# Designing a minibinder for an HTH LytTR-type domain

The target is an HTH LytTR-type domain-containing protein from a Flavobacteriales bacterium.

Target sequence: MPEQANKLEQKPQAMRTDTNGGNKERILIKANYQLVPVNLDEILFIKALSDYVIIKTTTGKYITLSTMKDMVSSLPENVFVRSHRSFIVNLDKVSAVKGSTIEIRDSEMRFSVPIGRAYKKDFKASLNAA

Starting binder sequence: SQEEAELQEEVTARGRRYRVGDLLDVSLPPARQYMIRRYGTSDLSGISRRTARRIVRRLLRRTGIRSRRVENIVLRALLRRARQ

Predicted starting complex, target first:
Amino acid sequence: MPEQANKLEQKPQAMRTDTNGGNKERILIKANYQLVPVNLDEILFIKALSDYVIIKTTTGKYITLSTMKDMVSSLPENVFVRSHRSFIVNLDKVSAVKGSTIEIRDSEMRFSVPIGRAYKKDFKASLNAA
Amino acid sequence: SQEEAELQEEVTARGRRYRVGDLLDVSLPPARQYMIRRYGTSDLSGISRRTARRIVRRLLRRTGIRSRRVENIVLRALLRRARQ
Repeated sequence: MPEQANKLEQKPQAMRTDTNGGNKERILIKANYQLVPVNLDEILFIKALSDYVIIKTTTGKYITLSTMKDMVSSLPENVFVRSHRSFIVNLDKVSAVKGSTIEIRDSEMRFSVPIGRAYKKDFKASLNAA
Repeated sequence: SQEEAELQEEVTARGRRYRVGDLLDVSLPPARQYMIRRYGTSDLSGISRRTARRIVRRLLRRTGIRSRRVENIVLRALLRRARQ
């Protein structure tokens, strides 16, 4: 495991790919010692584990060294909302909210993401404004 | 396969649920970092079992997982990935 101090200096960087009439947004993720562009509209949710975040997308996943604070700050705040100390969700992918559980649907796949007690009020406000 | 089923297993430690496949996934960056630092390549094919086990154990220690079964599942999966 890398030491914590060495892990805090990597931040994801937002990148926008504008085409004629396009609105495709990307984020640059350092993964496997490469900068990899990831389409924001493909991100389902983001999960923290150890010193890494796992970015779950429609086509797979990416692992990058980041804090949740840095990750959420690099993403559009009206679309990506922190639901839990360990989760960020893409509001455009939420199919239902049942109690403290967010359902995210991707084609035939279904994912459950928690809402932390400390995050519930702000999460619900963001969901209603979306 | 049996490995696919094992990677879908979950383990709880310190009040948090972990999918074993996620533990594998986050073990790969530090393994690659070791290989780059030691050998100048992100290719995992040369990683020793001892080094791989050390990386996996350090991860599990940080999570509080105290399962030799989980350690062995992740280790075998890491080494299999390294040889692909």

Every structure and outcome here is a prediction, and none rests on a binding measurement.

## Helix 2 and its neighbors

Q: Binder I36, in helix 2, rests against target Y33. What does I36T do?

A: Predicted affinity holds about level, and the starting binder remains the working design. Threonine still meets target Y33, so a smaller, more polar side chain seems adequate here.

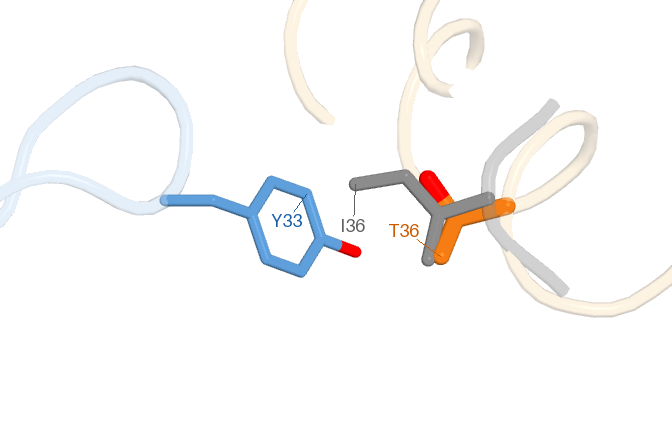
I36T beside target Y33, with the old side chain gray, the new one orange and target residues blue, as in all close-ups. In every panel, a dashed line is a polar contact in that particular model; the text counts only contacts that most of the models share.

Q: Binder R19, in strand 2, lies near the like-charged target K61. In helix 2, L23 touches target L49 and P29 touches target Y52. What follows from R19N, L23F and P29G together?

A: Predicted affinity hardly changes, and the variant is set aside. The binder shifts: F23 keeps target L49, while N19 and G29 only graze target K47 and Y33, respectively. New contacts with target R85 may offset losses at target A48 and I63.

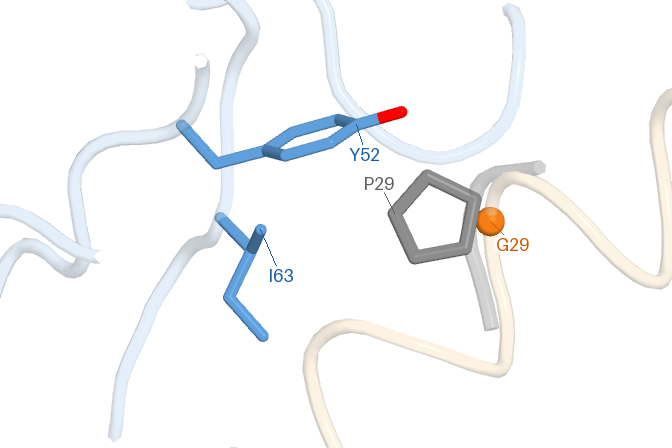
P29G with target Y52 and I63.

Q: Binder D22, in helix 2, forms a salt bridge with target K47 and touches target I54. How does D22N fare?

A: Predicted affinity falls sharply, and no reliable pose emerges. Asparagine is about the size of aspartate but neutral, which suggests that the negative charge helps anchor the binder.

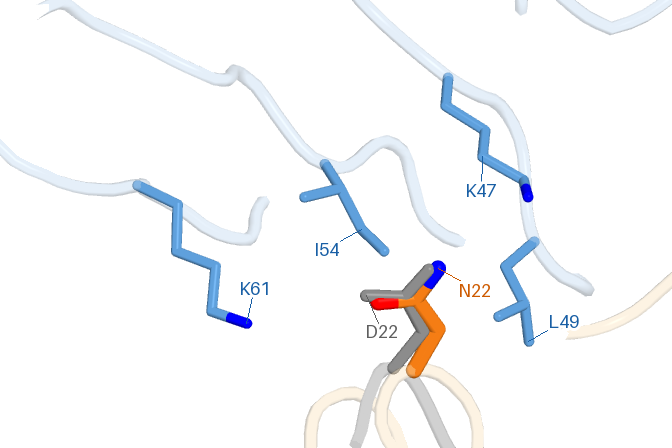
D22N with target K47, L49, I54 and K61.

Q: Binder V26, in helix 2, nestles among target L49, Y52 and I54. P29 touches target Y52, and the binder's loop residue S67 has no steady partner. What about V26L, P29F and S67N?

A: This variant is expected to be a much weaker binder, and its placement is uncertain. Leucine might crowd the space that valine fills, but the replacements cannot be judged separately.

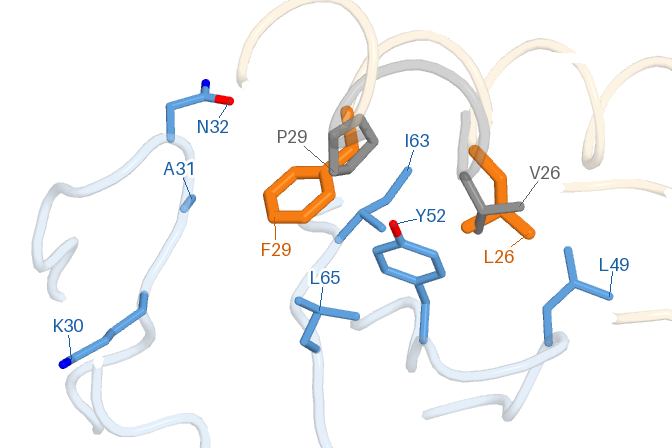
V26L and P29F with target K30, A31, N32, L49, Y52, I63 and L65.

## Strand 2 near target A48

Q: Binder R16, in strand 2, hydrogen-bonds to the backbone of target A48. What happens with R16F?

A: A steep fall in predicted affinity follows, with no dependable pose. An aromatic ring may be a poor match for this partly polar patch.

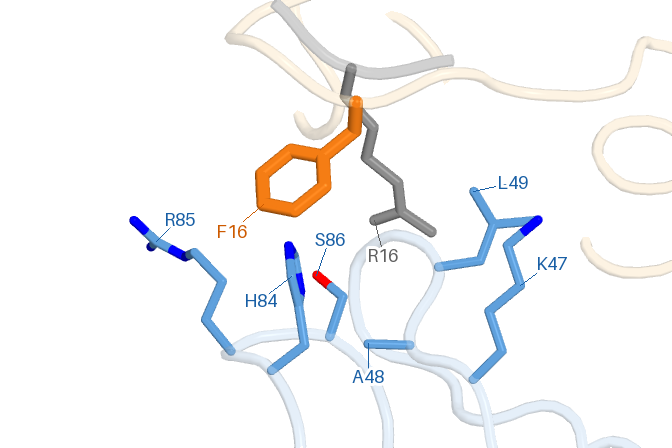
R16F with target K47, A48, L49, H84, R85 and S86.

Q: What if the same binder arginine, with its bond to target A48, undergoes R16N?

A: Predicted affinity stays about the same, so R16 is kept. N16 only brushes target H84, R85 and S86, while binder D22 gains a salt bridge to target K61 and binder V26 reaches target I63. The bond to A48 appears dispensable, so its loss alone is unlikely to explain R16F.

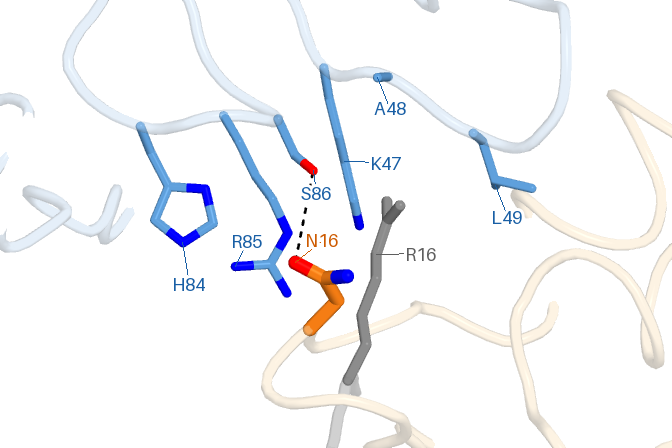
R16N with target K47, A48, L49, H84, R85 and S86.

## Around target Y52 and L49

Q: Binder P30, in helix 2, lies against target Y52. What does P30I bring?

A: Predicted affinity rises, and this variant becomes the working design. I30 touches the same tyrosine. Its branched hydrocarbon may cover the ring better, and removing a proline may also steady the helix.

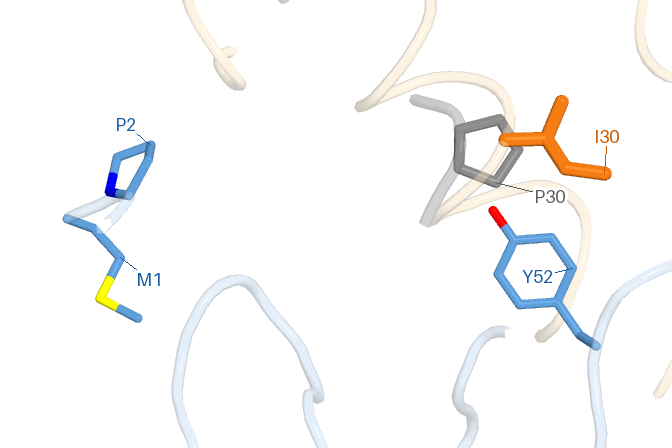
P30I with target M1, P2 and Y52.

Q: Binder Q8, in helix 1, has no steady partner, P29 touches target Y52, and T63, in helix 3, grazes target L49. How do Q8E, P29F and T63V fare together?

A: The variant is expected to be a stronger binder, and all three replacements enter the working design. F29 spans target A31, Y52 and I63, binder V63 meets target S50, and E8 still has no regular contact. Binder G15 gains a backbone hydrogen bond to target R85 and binder I36 reaches target N32, while binder R16 loses a bond to target S86 and binder D25 leaves target I63.

Broader nonpolar contact is a plausible reason, though no single replacement can take the credit. P29F is evidently tolerable here, which casts more suspicion on its earlier companion V26L.

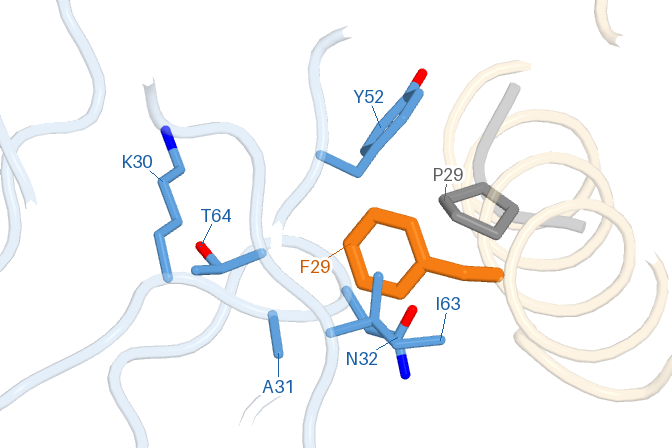
P29F with target K30, A31, N32, Y52, I63 and T64.

Q: Along binder helix 2, D22 pairs with target K47 and touches target I54, F29 spans target A31, Y52 and I63, and Q33 meets target Y33. What comes of D22I, F29A and Q33L?

A: Predicted affinity drops steeply, and the binder finds no convincing position. Given D22N, losing the charge could be enough, although removing the ring at 29 may add to the cost.

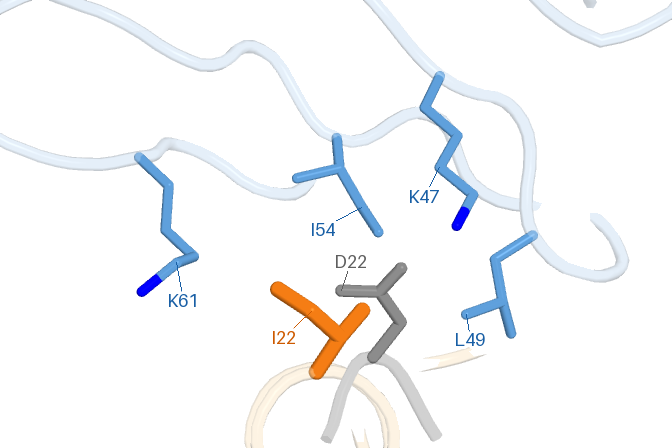
D22I with target K47, L49, I54 and K61.

Q: Binder Y18, in strand 2, leans on target L49. What is the effect of Y18N?

A: A much weaker binder is expected. N18 has no steady partner, and binder G15 and R16 lose target R85, although binder V63 now touches target L49. The tyrosine ring probably both covers that leucine and holds the strand in place.

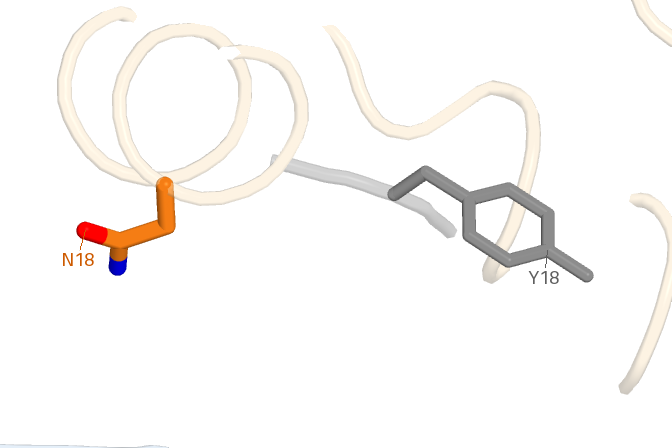
Y18N, with the old binder laid onto the new pose and no target residue close enough to be drawn.

## The polar edges of the interface

Q: Binder R16 now lies against the like-charged target R85. D25, in helix 2, forms a salt bridge with target K61, and F29 spans target A31, Y52 and I63. What do R16W, D25I and F29W do?

A: Predicted affinity falls a long way, leaving no trustworthy pose. An aromatic at 16 echoes R16F, but the missing acid or the bulkier ring at 29 could also be responsible.

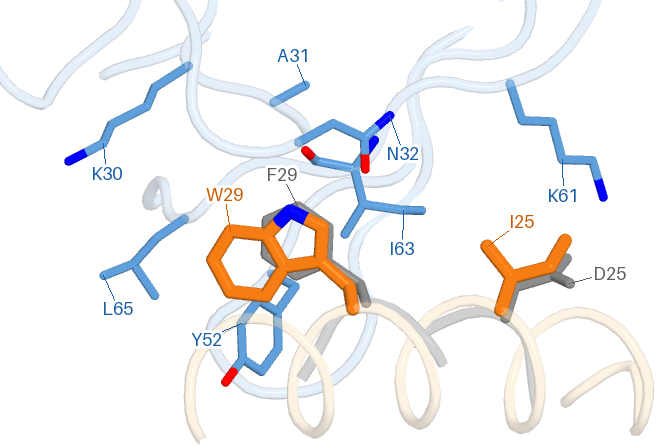
F29W and D25I with target K30, A31, N32, Y52, K61, I63 and L65.

Q: Binder R37, in helix 2, only skims target Y33. Does R37L make a difference?

A: Predicted affinity is essentially unchanged, and R37 stays. Leucine makes the same glancing contact, so this position probably lies too far out to matter much.

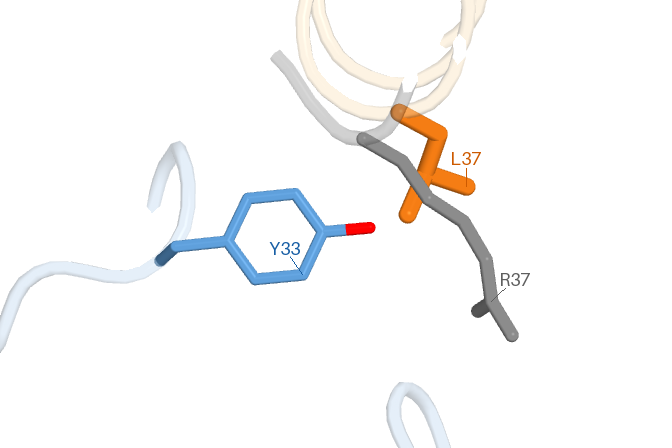
R37L with target Y33.

Q: Binder R16 lies against target R85, D25 pairs with target K61, and L59, in helix 3, touches target L49. How do R16P, D25L and L59F fare?

A: The result is expected to be a far weaker binder. P16 just reaches target S86, L25 touches target K61 and I63, and F59 keeps target L49. Binder G15 loses its bond to target R85.

There are gains too: binder D22 pairs with target K61, binder R17 bonds through its backbone to target K47, and binder V26 reaches target I63. The contacts therefore do not clearly explain the fall. Proline may distort the strand, or the acid at 25 may be missed.

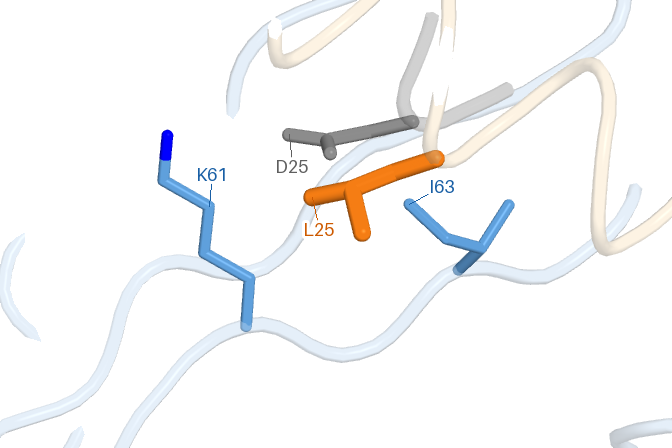
D25L with target K61 and I63.

## The central nonpolar patch

Q: Binder I30 sits against target Y52. What does I30A do?

A: Predicted affinity falls, so I30 stays. Alanine scarcely reaches the ring. Binder R16 gains hydrogen bonds to target A48 and S86, while binder G15 loses its bond to target R85. Since alanine also suits a helix, the advantage of isoleucine over proline probably owes something to its bulk.

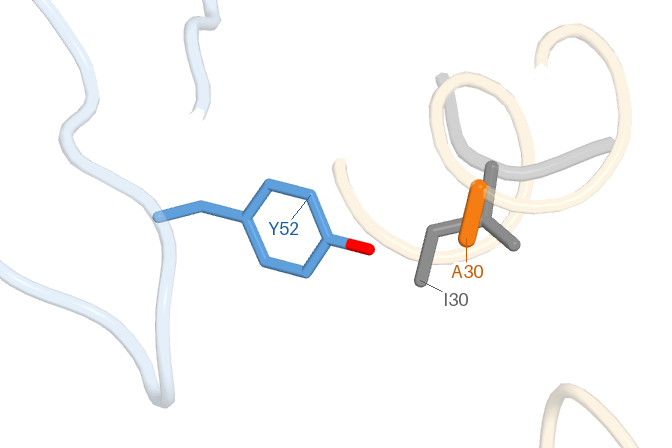
I30A with target Y52.

Q: Binder Y18 rests on target L49. What happens with Y18Q?

A: Here predicted affinity falls sharply. Q18 leaves target L49 and only brushes target R110 and F111, and binder G15 and R16 again lose target R85. Binder D22 gains a salt bridge to target K56 and binder V63 touches target L49, in what looks like a displaced pose. Neither amide seems able to stand in for the ring.

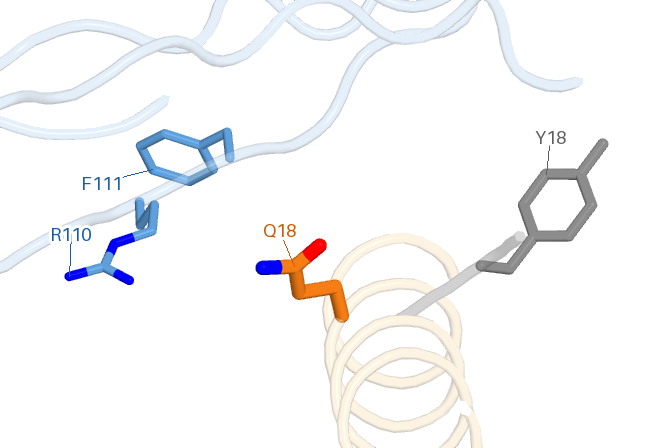
Y18Q with target R110 and F111, the old binder laid onto the new pose.

Q: Binder V63, in helix 3, touches target S50. How does V63L compare?

A: It is expected to be a weaker binder, and valine is retained. L63 still meets target S50, and binder R16 gains a hydrogen bond to target S86, so the contacts do not account for the decline. The longer side chain may simply fit less well.

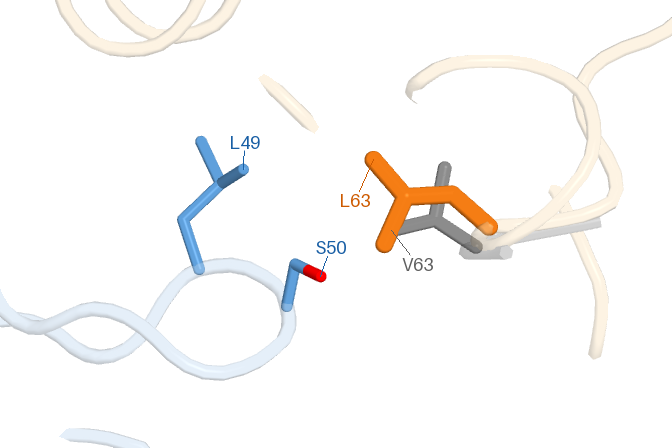
V63L with target L49 and S50.

Q: Binder V26 sits among target L49, Y52 and I54. What is the outcome of V26W?

A: Predicted affinity falls heavily. W26 touches target L49, S50 and Y52 but not I54. Binder L23 and L59 lose target L49, and binder V63 loses target S50. The large ring probably props the surfaces apart.

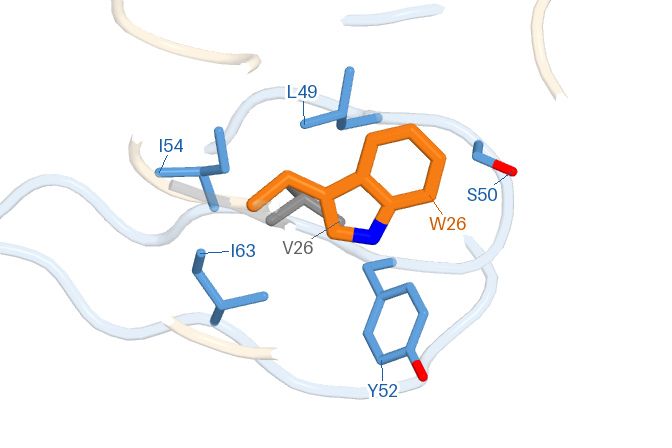
V26W with target L49, S50, Y52, I54 and I63.

## The whole interface

The best design carries Q8E, P29F, P30I and T63V. It is expected to be a much stronger binder than the starting design, and its interface is predicted with confidence.

Final binder sequence: SQEEAELEEEVTARGRRYRVGDLLDVSLFIARQYMIRRYGTSDLSGISRRTARRIVRRLLRRVGIRSRRVENIVLRALLRRARQ

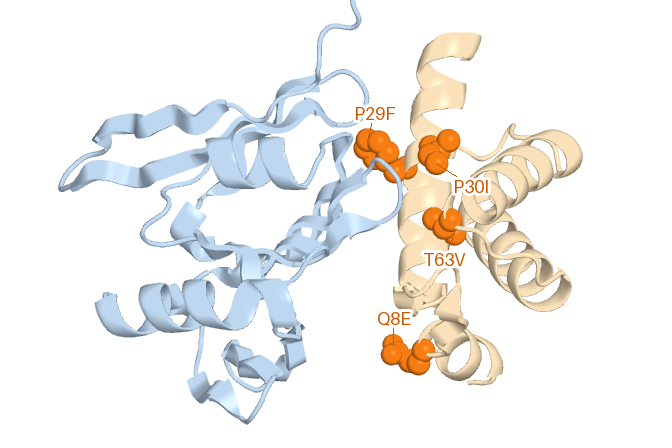
The final complex, with the target pale blue, the binder pale orange and side chains that differ from the start as orange spheres.

The predictions favor close nonpolar contact around target L49, Y52 and I54, with binder helix 2 supplying most of it. They favor an aromatic ring at binder 18, a compact valine at 26 and a substantial hydrophobic side chain such as isoleucine at 30. Binder L23 and L59 add cover for target L49. Phenylalanine at binder 29 extends the patch to target A31 and I63, though its benefit is seen only in combination. At binder 63, valine is preferred to leucine.

Beside this patch, the predictions favor acids facing the target's lysines. The case is clearest for binder D22 with target K47, and less certain for binder D25 with target K61, since D25 is only ever replaced alongside other residues. Binder 16 accepts arginine or asparagine, while 36 and 37, near target Y33, tolerate the replacements tried.

The changes to avoid, by these predictions, are neutralizing binder 22, putting an amide at 18 or phenylalanine at 16, shrinking 30 to alanine, and crowding 26 with a large ring.